The target is a bacterial DUF4365 domain-containing protein, possibly a single domain of it.

Target sequence: MATGRSTKLTGAIGEFLVSAELCRRGLLSTPFSGNVPHYDIIASDDYGGHLVIQVKAINKLNWQFDASKYVEITMNGDQQILGDPAKEPYPNLYCVFVALGENSKTDRFFVFSWQELSDVIVAHHTAYLKKHGGIRPRAPKSTHCSISISELEQYEDQWDLILSAIELDNKNA

Starting binder sequence: MRRFSSSRYSREELIEYHLELLGVMIDAAIRQYRIARRSGSRLALRLFFFYLNFAFDFLFHFLRRLRRNR

Predicted complex (target, then binder):
């Protein structure tokens, strides 16, 4: 809304950009239209290895999450208690976040497994709660979590994660 | 390298996962074929063959994997 570019258009840009980056690296990769619940892209190599990728593209510097989708959260009064981590929602699922720049030369990509994304989100939420004695200050029951681009720098341009994962999938074929 | 990726899902869940992916690829091929038939578009026909080959290659390797794991 604030950018004037719809979330649908922003998402589409991200999907095409990620597919193009994977094709540059020798993978057969394409976004698939509309009917799949957990991923945006199927990537494959020449040997039957494959994986699926969820893309999240933004025009801003932060990604918004609900921490309760990545870890069990229960309340003890106003205190949030973190329990068991959530199960990966789909096999061979990887994530690529896209921070859209002013133009294609300034687009940035952050690559991780679903588990790595989950670990980042859980670590962030845990640290935030610990900073406040286990009680979220203004809205104790809110499980909202905002992940800044600076928290993802170690994942920038880590395309080899995907290439290695497809190679591993080949060996298991 | 993931330590435990293959142990997270049952054989039946993985079969269903692969069949779902194949369905996505076939649906994409069908949509392009319908466009090509309606319009005569050479691009749509090329995309039809692209998705169909994608699906065929995926299925071929999936069947080999199933036979090895019987």
């Amino acid at each position: 809304m604030a950018t004037g570019r719809s979330t649908k258009l922003t998402g589409a840009i991200g999907e095409f950009l990620v597919s193009a980056e994977l094709c540059r690296r020798g993978l057969l990769s394409t976004p698939f239209s509309g009917n799949v619940p957990h991923y945006d892209i199927i990537a494959s190599d020449d040997y039957g290895g494959h994986l699926v990728i969820q893309v999240k593209a933004i025009n801003k510097l932060n990604w918004q999450f609900d921490a309760s989708k990545y870890v069990e959260i229960t309340m003890n009064g106003d205190q949030q208690i973190l329990g068991d981590p959530a199960k990966e929602p789909y096999p061979n699922l990887y994530c690529v976040f896209v921070a859209l720049g002013e133009n294609s030369k300034t687009d940035r990509f952050f690559v991780f497994s679903w588990q790595e994304l989950s670990d980042v989100i859980v670590a962030h939420h845990t640290a935030y709660l610990k900073k406040h004695g286990g009680i979220r200050p203004r809205a104790p029951k809110s499980t909202h979590c905002s992940i800044s681009i600076s928290e993802l720098e170690q994942y920038e341009d880590q395309w080899d994660l995907i290439l290695s994962a497809i190679e591993l999938d080949n060996k298991n074929a | 390298m993931r330590r435990f990726s293959s142990s997270r899902y049952s054989r039946e869940e993985l079969i269903e996962y692969h069949l779902e992916l194949l369905g996505v690829m076939i649906d994409a091929a069908i949509r392009q074929y319908r466009i090509a038939r309606r319009s005569g578009s050479r691009l749509a026909l090329r995309l039809f063959f692209f998705y169909l080959n994608f699906a065929f290659d995926f299925l071929f390797h999936f069947l080999r994997r199933l036979r090895r794991n019987r």

All structures and binding outcomes here are computer predictions, not measurements.

## Candidate 1: L14Y and R65A

If the binder receives L14Y and R65A, it is predicted to bind less strongly. Neither version has a reliable pose, so contacts cannot explain the decline. The starting design remains the current lead.

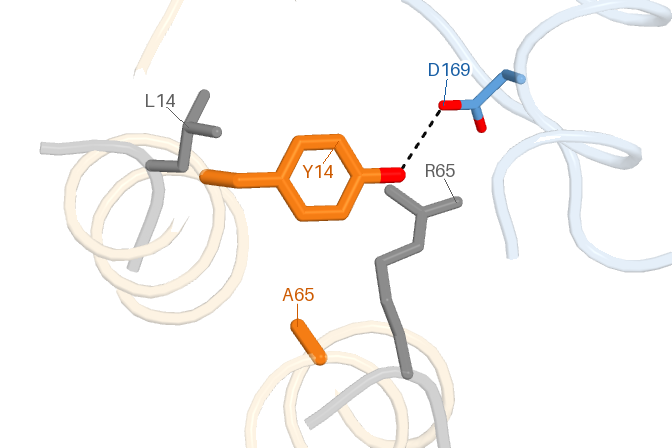
L14Y and R65A near target D169, with the old binder laid onto the new pose; close-ups show old side chains gray, new ones orange and target residues blue. Throughout, dashed lines are the polar contacts of just the one model drawn; the text follows the consensus of the predictions, so the two can differ.

## Candidate 2: F54W and H61Y

With F54W and H61Y, the binder's predicted hold tightens. A defined pose emerges, with both residues on the binder's second helix. W54 lies against target L28, T30, F32, I42 and S44, while Y61 covers target G48, G49, H50, D169 and A173 and hydrogen-bonds to D169. The larger aromatic groups plausibly anchor the helix, though their contributions cannot be separated. This becomes the current lead.

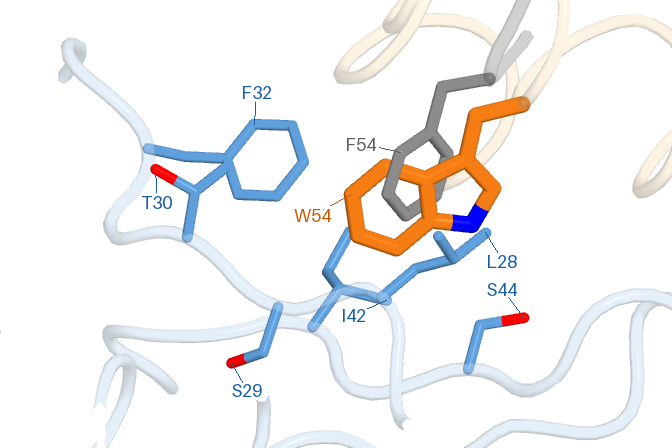
F54W beside target L28, T30, F32, I42 and S44.

## Candidate 3: W54H and Y61R

Placing W54H and Y61R in the current lead shifts predicted binding sharply downward. The pose becomes uncertain. Histidine offers less nonpolar surface than tryptophan and arginine lacks tyrosine's ring, so either could be responsible. Both are dropped.

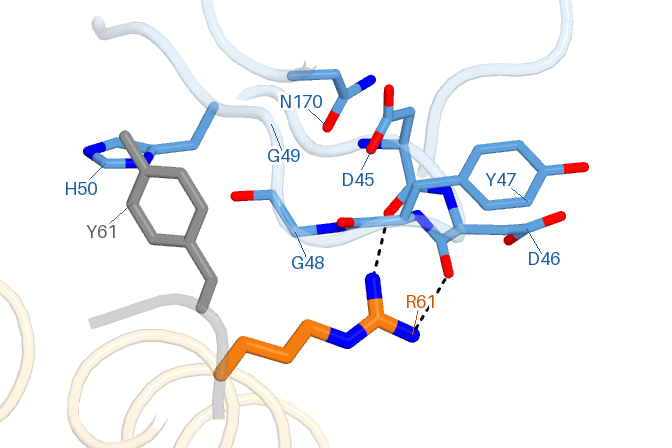
Y61R near target G48, G49 and H50.

## Candidate 4: Y9E and L21F

The Y9E and L21F variant is predicted to be a much weaker binder. In the current lead, loop residue Y9 touches target K87 and P91 and hydrogen-bonds to the E88 backbone; L21, on the first helix, nestles against target Y39, I42 and V52. Glutamate may be repelled by E88, or phenylalanine may crowd its site. No dependable pose remains, and neither is kept.

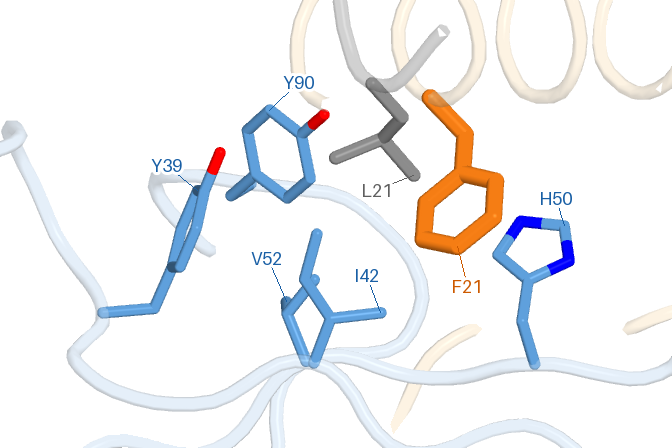
L21F among target Y39, I42 and V52.

## Candidate 5: W54N

W54N is expected to leave the binder far less able to bind. This substitution alone unsettles the pose, suggesting that a small polar amide cannot replace the broad indole ring against target L28, F32 and I42. W54 stays.

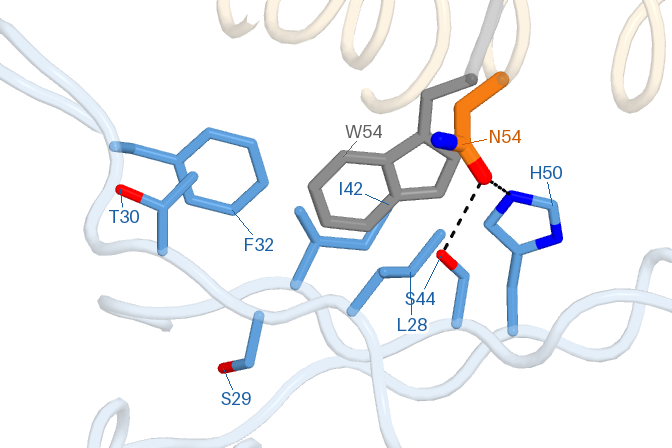
W54N facing target L28, F32 and I42.

## Candidate 6: D57V

If D57V is introduced, the binder is predicted to bind far less strongly. D57, on the second helix, only grazes target D46 and G48, which hardly explains why the variant loses its defined pose. Valine may suit this polar edge, or the helix itself, poorly. It is discarded.

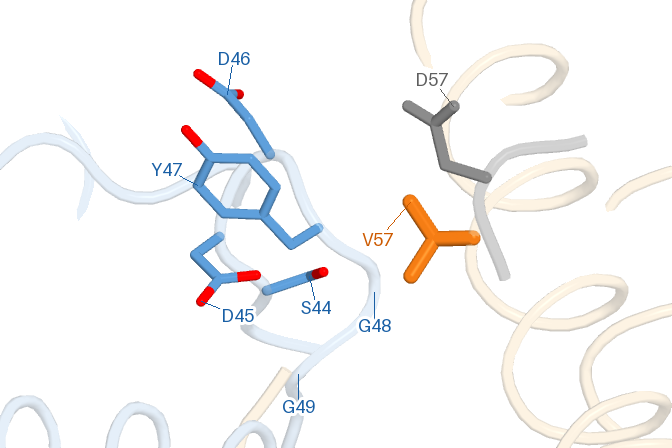
D57V near target D46 and G48, with the variant laid onto the earlier pose.

## Candidate 7: A28M and Y51P

With A28M and Y51P present, the modelled hold loosens greatly. Binder A28 and Y51 approach target F32 from different helices, and Y51 also meets target T30. Proline removes a ring and can disrupt a helix, while methionine may need too much room. The pose is no longer clear, and both are rejected.

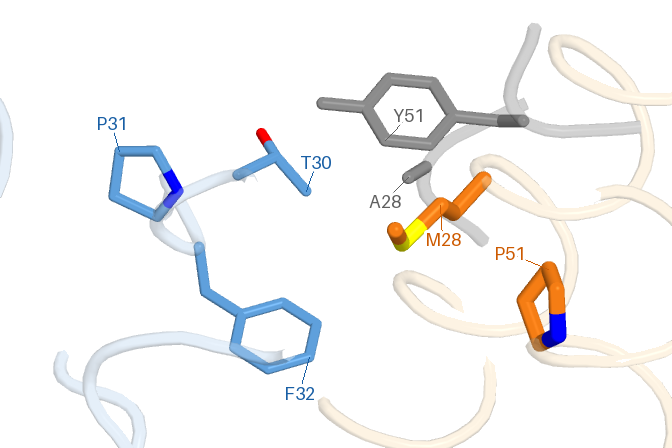
A28M and Y51P around target T30 and F32.

## Candidate 8: F58Q

F58Q moves the current lead's predicted binding in an unfavorable direction. F58, on the second helix, rests against target H50, and the variant has no reliable pose. Glutamine probably cannot reproduce this contact between rings, so F58 stays.

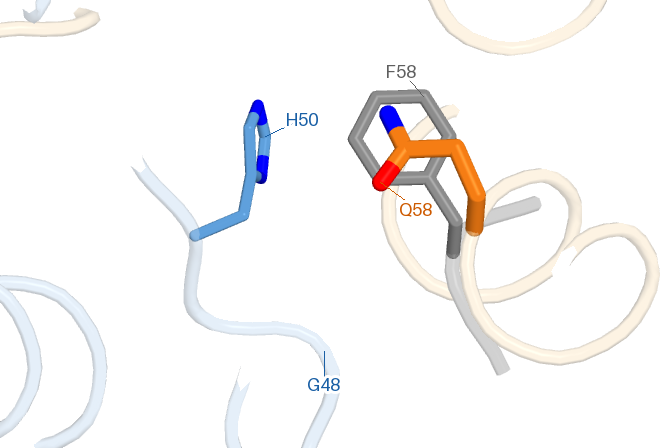
F58Q beside target G48 and H50.

## Candidate 9: V24D and Y51R

Built from the current lead, the V24D and Y51R variant is computed to be the weaker binder. V24, on the first helix, meets target F32 and I42, and Y51 also leans on F32. Either new charge could be costly against this nonpolar surface. The pose is uncertain, and neither carries forward.

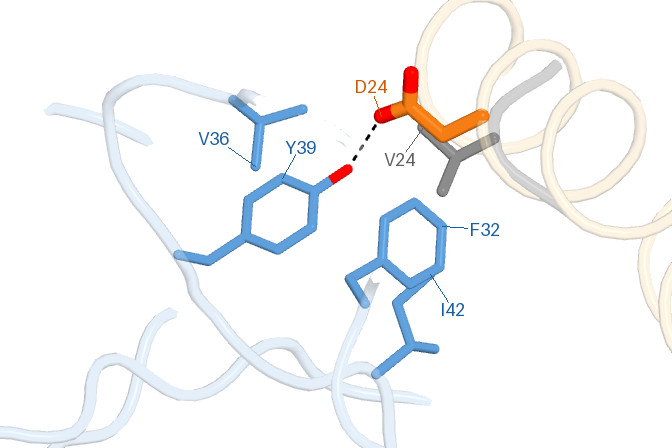
V24D near target F32, Y39 and I42.

## Candidate 10: M25I

M25I is expected to leave the binder better able to bind. On the first helix, methionine sits against target I42, whereas isoleucine only brushes F32 and I42. Binder Y17 also gains packing against target N92. The local contacts do not explain the gain, though the less flexible side chain may seat the helix better. This becomes the current lead.

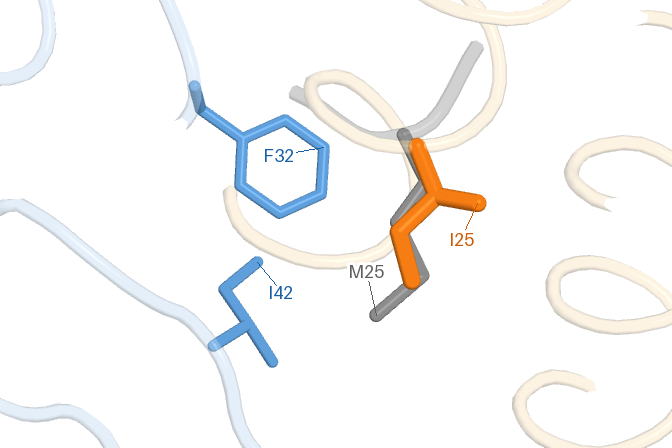
M25I beside target F32 and I42.

## Candidate 11: Y17D

If the binder carries Y17D, it is predicted to bind much less strongly. Y17, on the first helix, fits against target H50, Y90, P91 and N92 and hydrogen-bonds to H50 and N92. Aspartate probably lacks the reach and surface for this double role, and no clear pose survives. Y17 is retained.

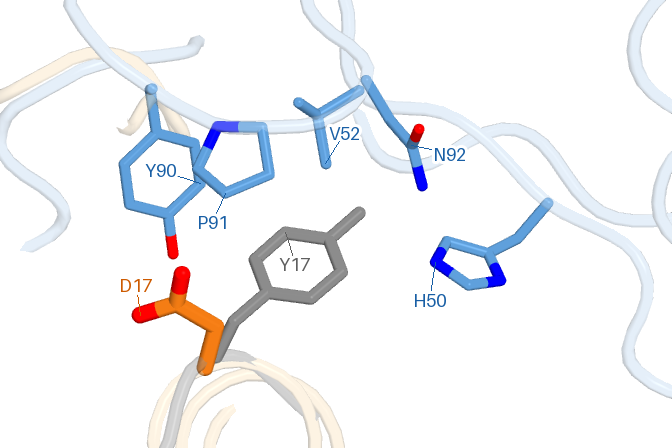
Y17D near target H50, Y90, P91 and N92, with the variant laid onto the earlier pose.

## Candidate 12: F4R and W54F

Given F4R and W54F, the predicted hold loosens. In the current lead, loop residue F4 touches target Y94, and W54 spans target L28, F32, I42 and S44. The variant cannot be placed reliably. Phenylalanine may be too small at 54, but losing the ring at 4 could also matter. Both are dropped.

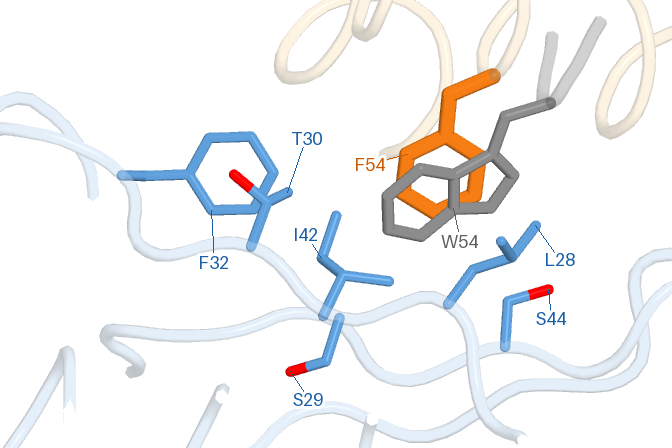
W54F facing target L28, F32, I42 and S44.

## Candidate 13: D57N

D57N, placed in the current lead, shifts predicted binding favorably. Both side chains touch target D46, but asparagine adds a hydrogen bond to its backbone. The amide can donate a hydrogen bond, unlike charged aspartate or the earlier valine, and it may also relieve repulsion from D46. This becomes the current lead.

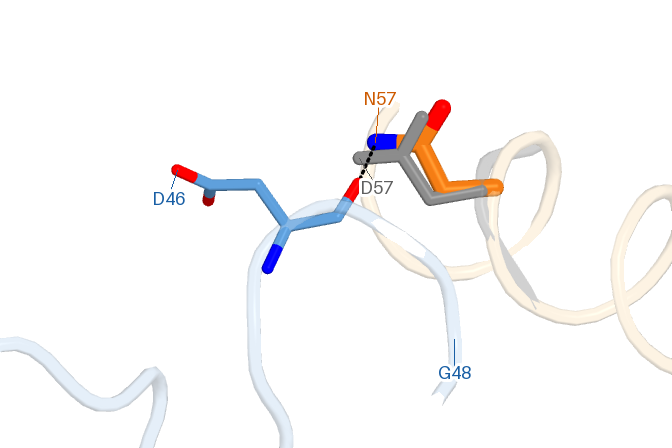
D57N beside target D46 and G48.

## Candidate 14: Y9W and V24T

The Y9W and V24T variant is modelled as the stronger binder. W9 gives up tyrosine's hydrogen bond to the target E88 backbone but spreads along the whole K87 to P91 stretch. T24 keeps valine's contacts with target F32 and I42, adds G34 and hydrogen-bonds to Y39.

Nearby, binder E20 trades packing on target Y90 for V36 and gains hydrogen bonds to Y39 and the N35 backbone. The broader ring, the added hydroxyl or both may account for the gain. The pair joins the current lead.

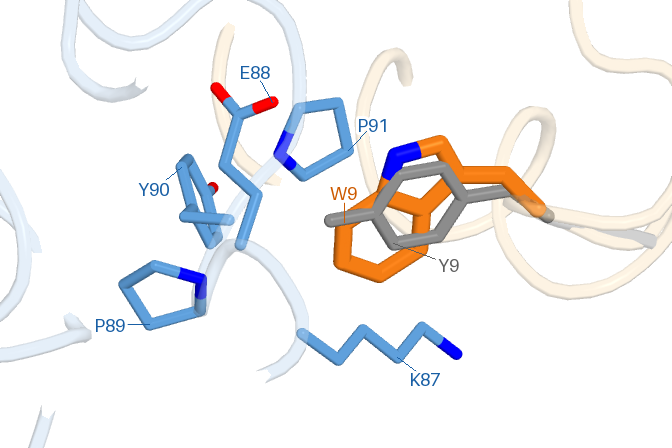
Y9W along target K87, E88, P89, Y90 and P91.

## Candidate 15: Y17F and W54L

Y17F and W54L are expected to leave the binder far less able to bind. Without the hydroxyl, F17 loses target H50 and N92, though it still touches Y90 and P91 and makes a backbone hydrogen bond to Y90. L54 reaches only target L28.

The pose shifts: binder E20 loses target N35, V36 and Y39, while binder R2 finds target V111, E116 and L161. These new contacts apparently cannot compensate, and neither substitution is kept.

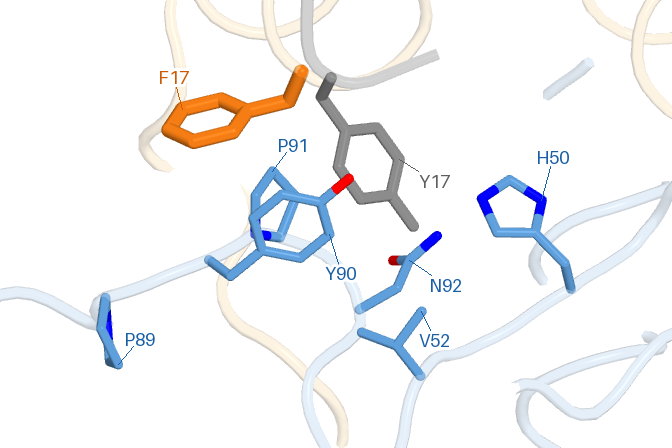
Y17F near target H50, Y90, P91 and N92.

## Candidate 16: N57D

If N57D restores the aspartate, the binder is predicted to bind less strongly. The hydrogen bond to the target D46 backbone disappears, leaving only glancing contact with D46 and G48. Binder E20 also loses target N35, V36 and Y39. This reversal supports the value of a neutral donor, and N57 stays.

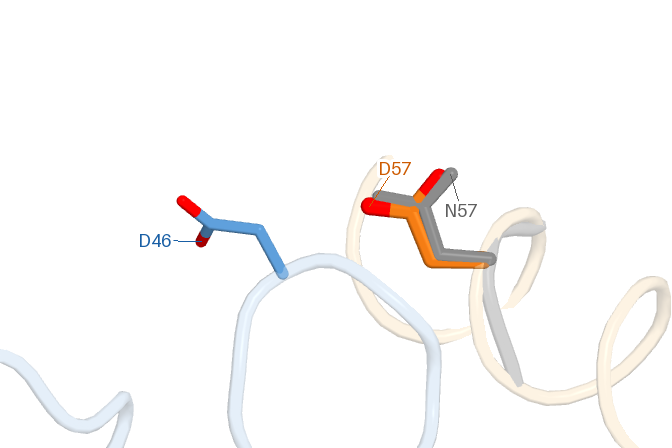
N57D beside target D46.

## Candidate 17: R3Q

With R3Q present, the predicted hold is about the same. Either side chain at this binder loop position merely skims target N172, which probably explains the tolerance. Elsewhere, binder R8 gains a salt bridge to target E88, and binder E20 loses its bond to the target N35 backbone. The current lead keeps R3.

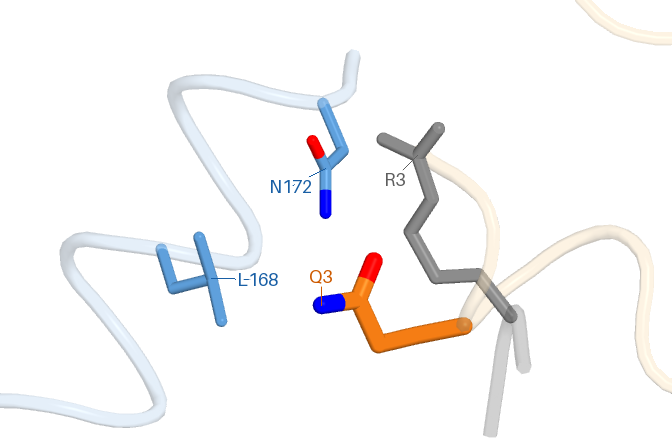
R3Q near target L168 and N172.

## Candidate 18: T24N and Y61D

Placing T24N and Y61D in the current lead shifts predicted binding steeply downward. Asparagine may not match threonine's mix of packing on target F32 and I42 and bonding to Y39. Aspartate removes the ring at 61 and brings negative charge toward target D169. The pose becomes uncertain, blame cannot be divided, and both are dropped.

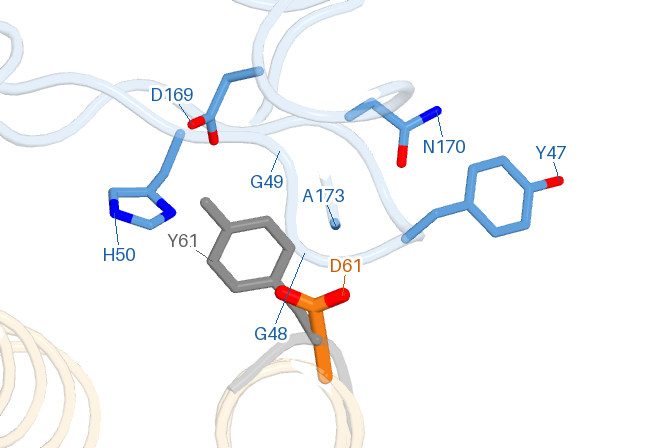
Y61D near target G48, H50, D169 and A173.

## What this target wants

The best design overall is candidate 14, which carries Y9W, V24T, M25I, F54W, D57N and H61Y. It has a confidently modelled interface and is predicted to bind far better than the starting design.

Final binder sequence: MRRFSSSRWSREELIEYHLELLGTIIDAAIRQYRIARRSGSRLALRLFFFYLNWAFNFLFYFLRRLRRNR

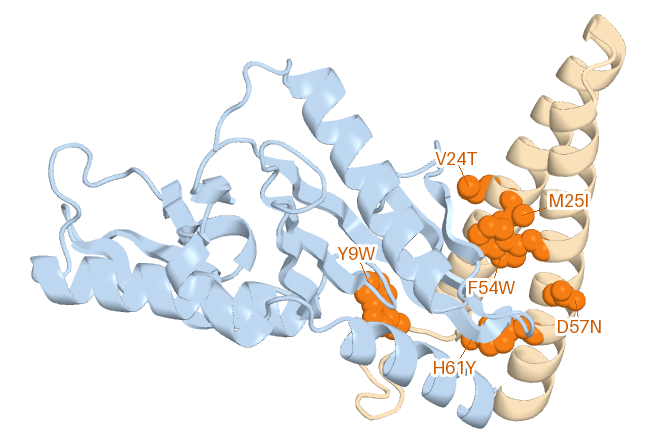
The final complex, with the target pale blue, the binder pale orange and side chains that differ from the start as orange spheres.

The predictions favor aromatic side chains at several binder sites: tryptophan at 54 across target L28, F32 and I42, phenylalanine at 58 against target H50, and tyrosine at 17, bonding to target H50 and N92. Each suffers when replaced alone. Paired substitutions also support W9 along target K87 to P91, Y51 on target F32, and Y61 between target H50 and D169.

Around target F32, Y39 and I42, the favored design uses the binder's modest-sized L21, T24, I25 and A28. Well-placed hydrogen bonds complete the fit, from binder T24 and E20 to target Y39 and from binder N57 to the target D46 backbone.

The predictions disfavor shrinking the aromatic anchors, and putting aspartate or valine at 57. With less certainty, because the substitutions came in pairs, they also disfavor charges against the target's nonpolar patch, extra bulk at 21 or 28, and proline within the second helix.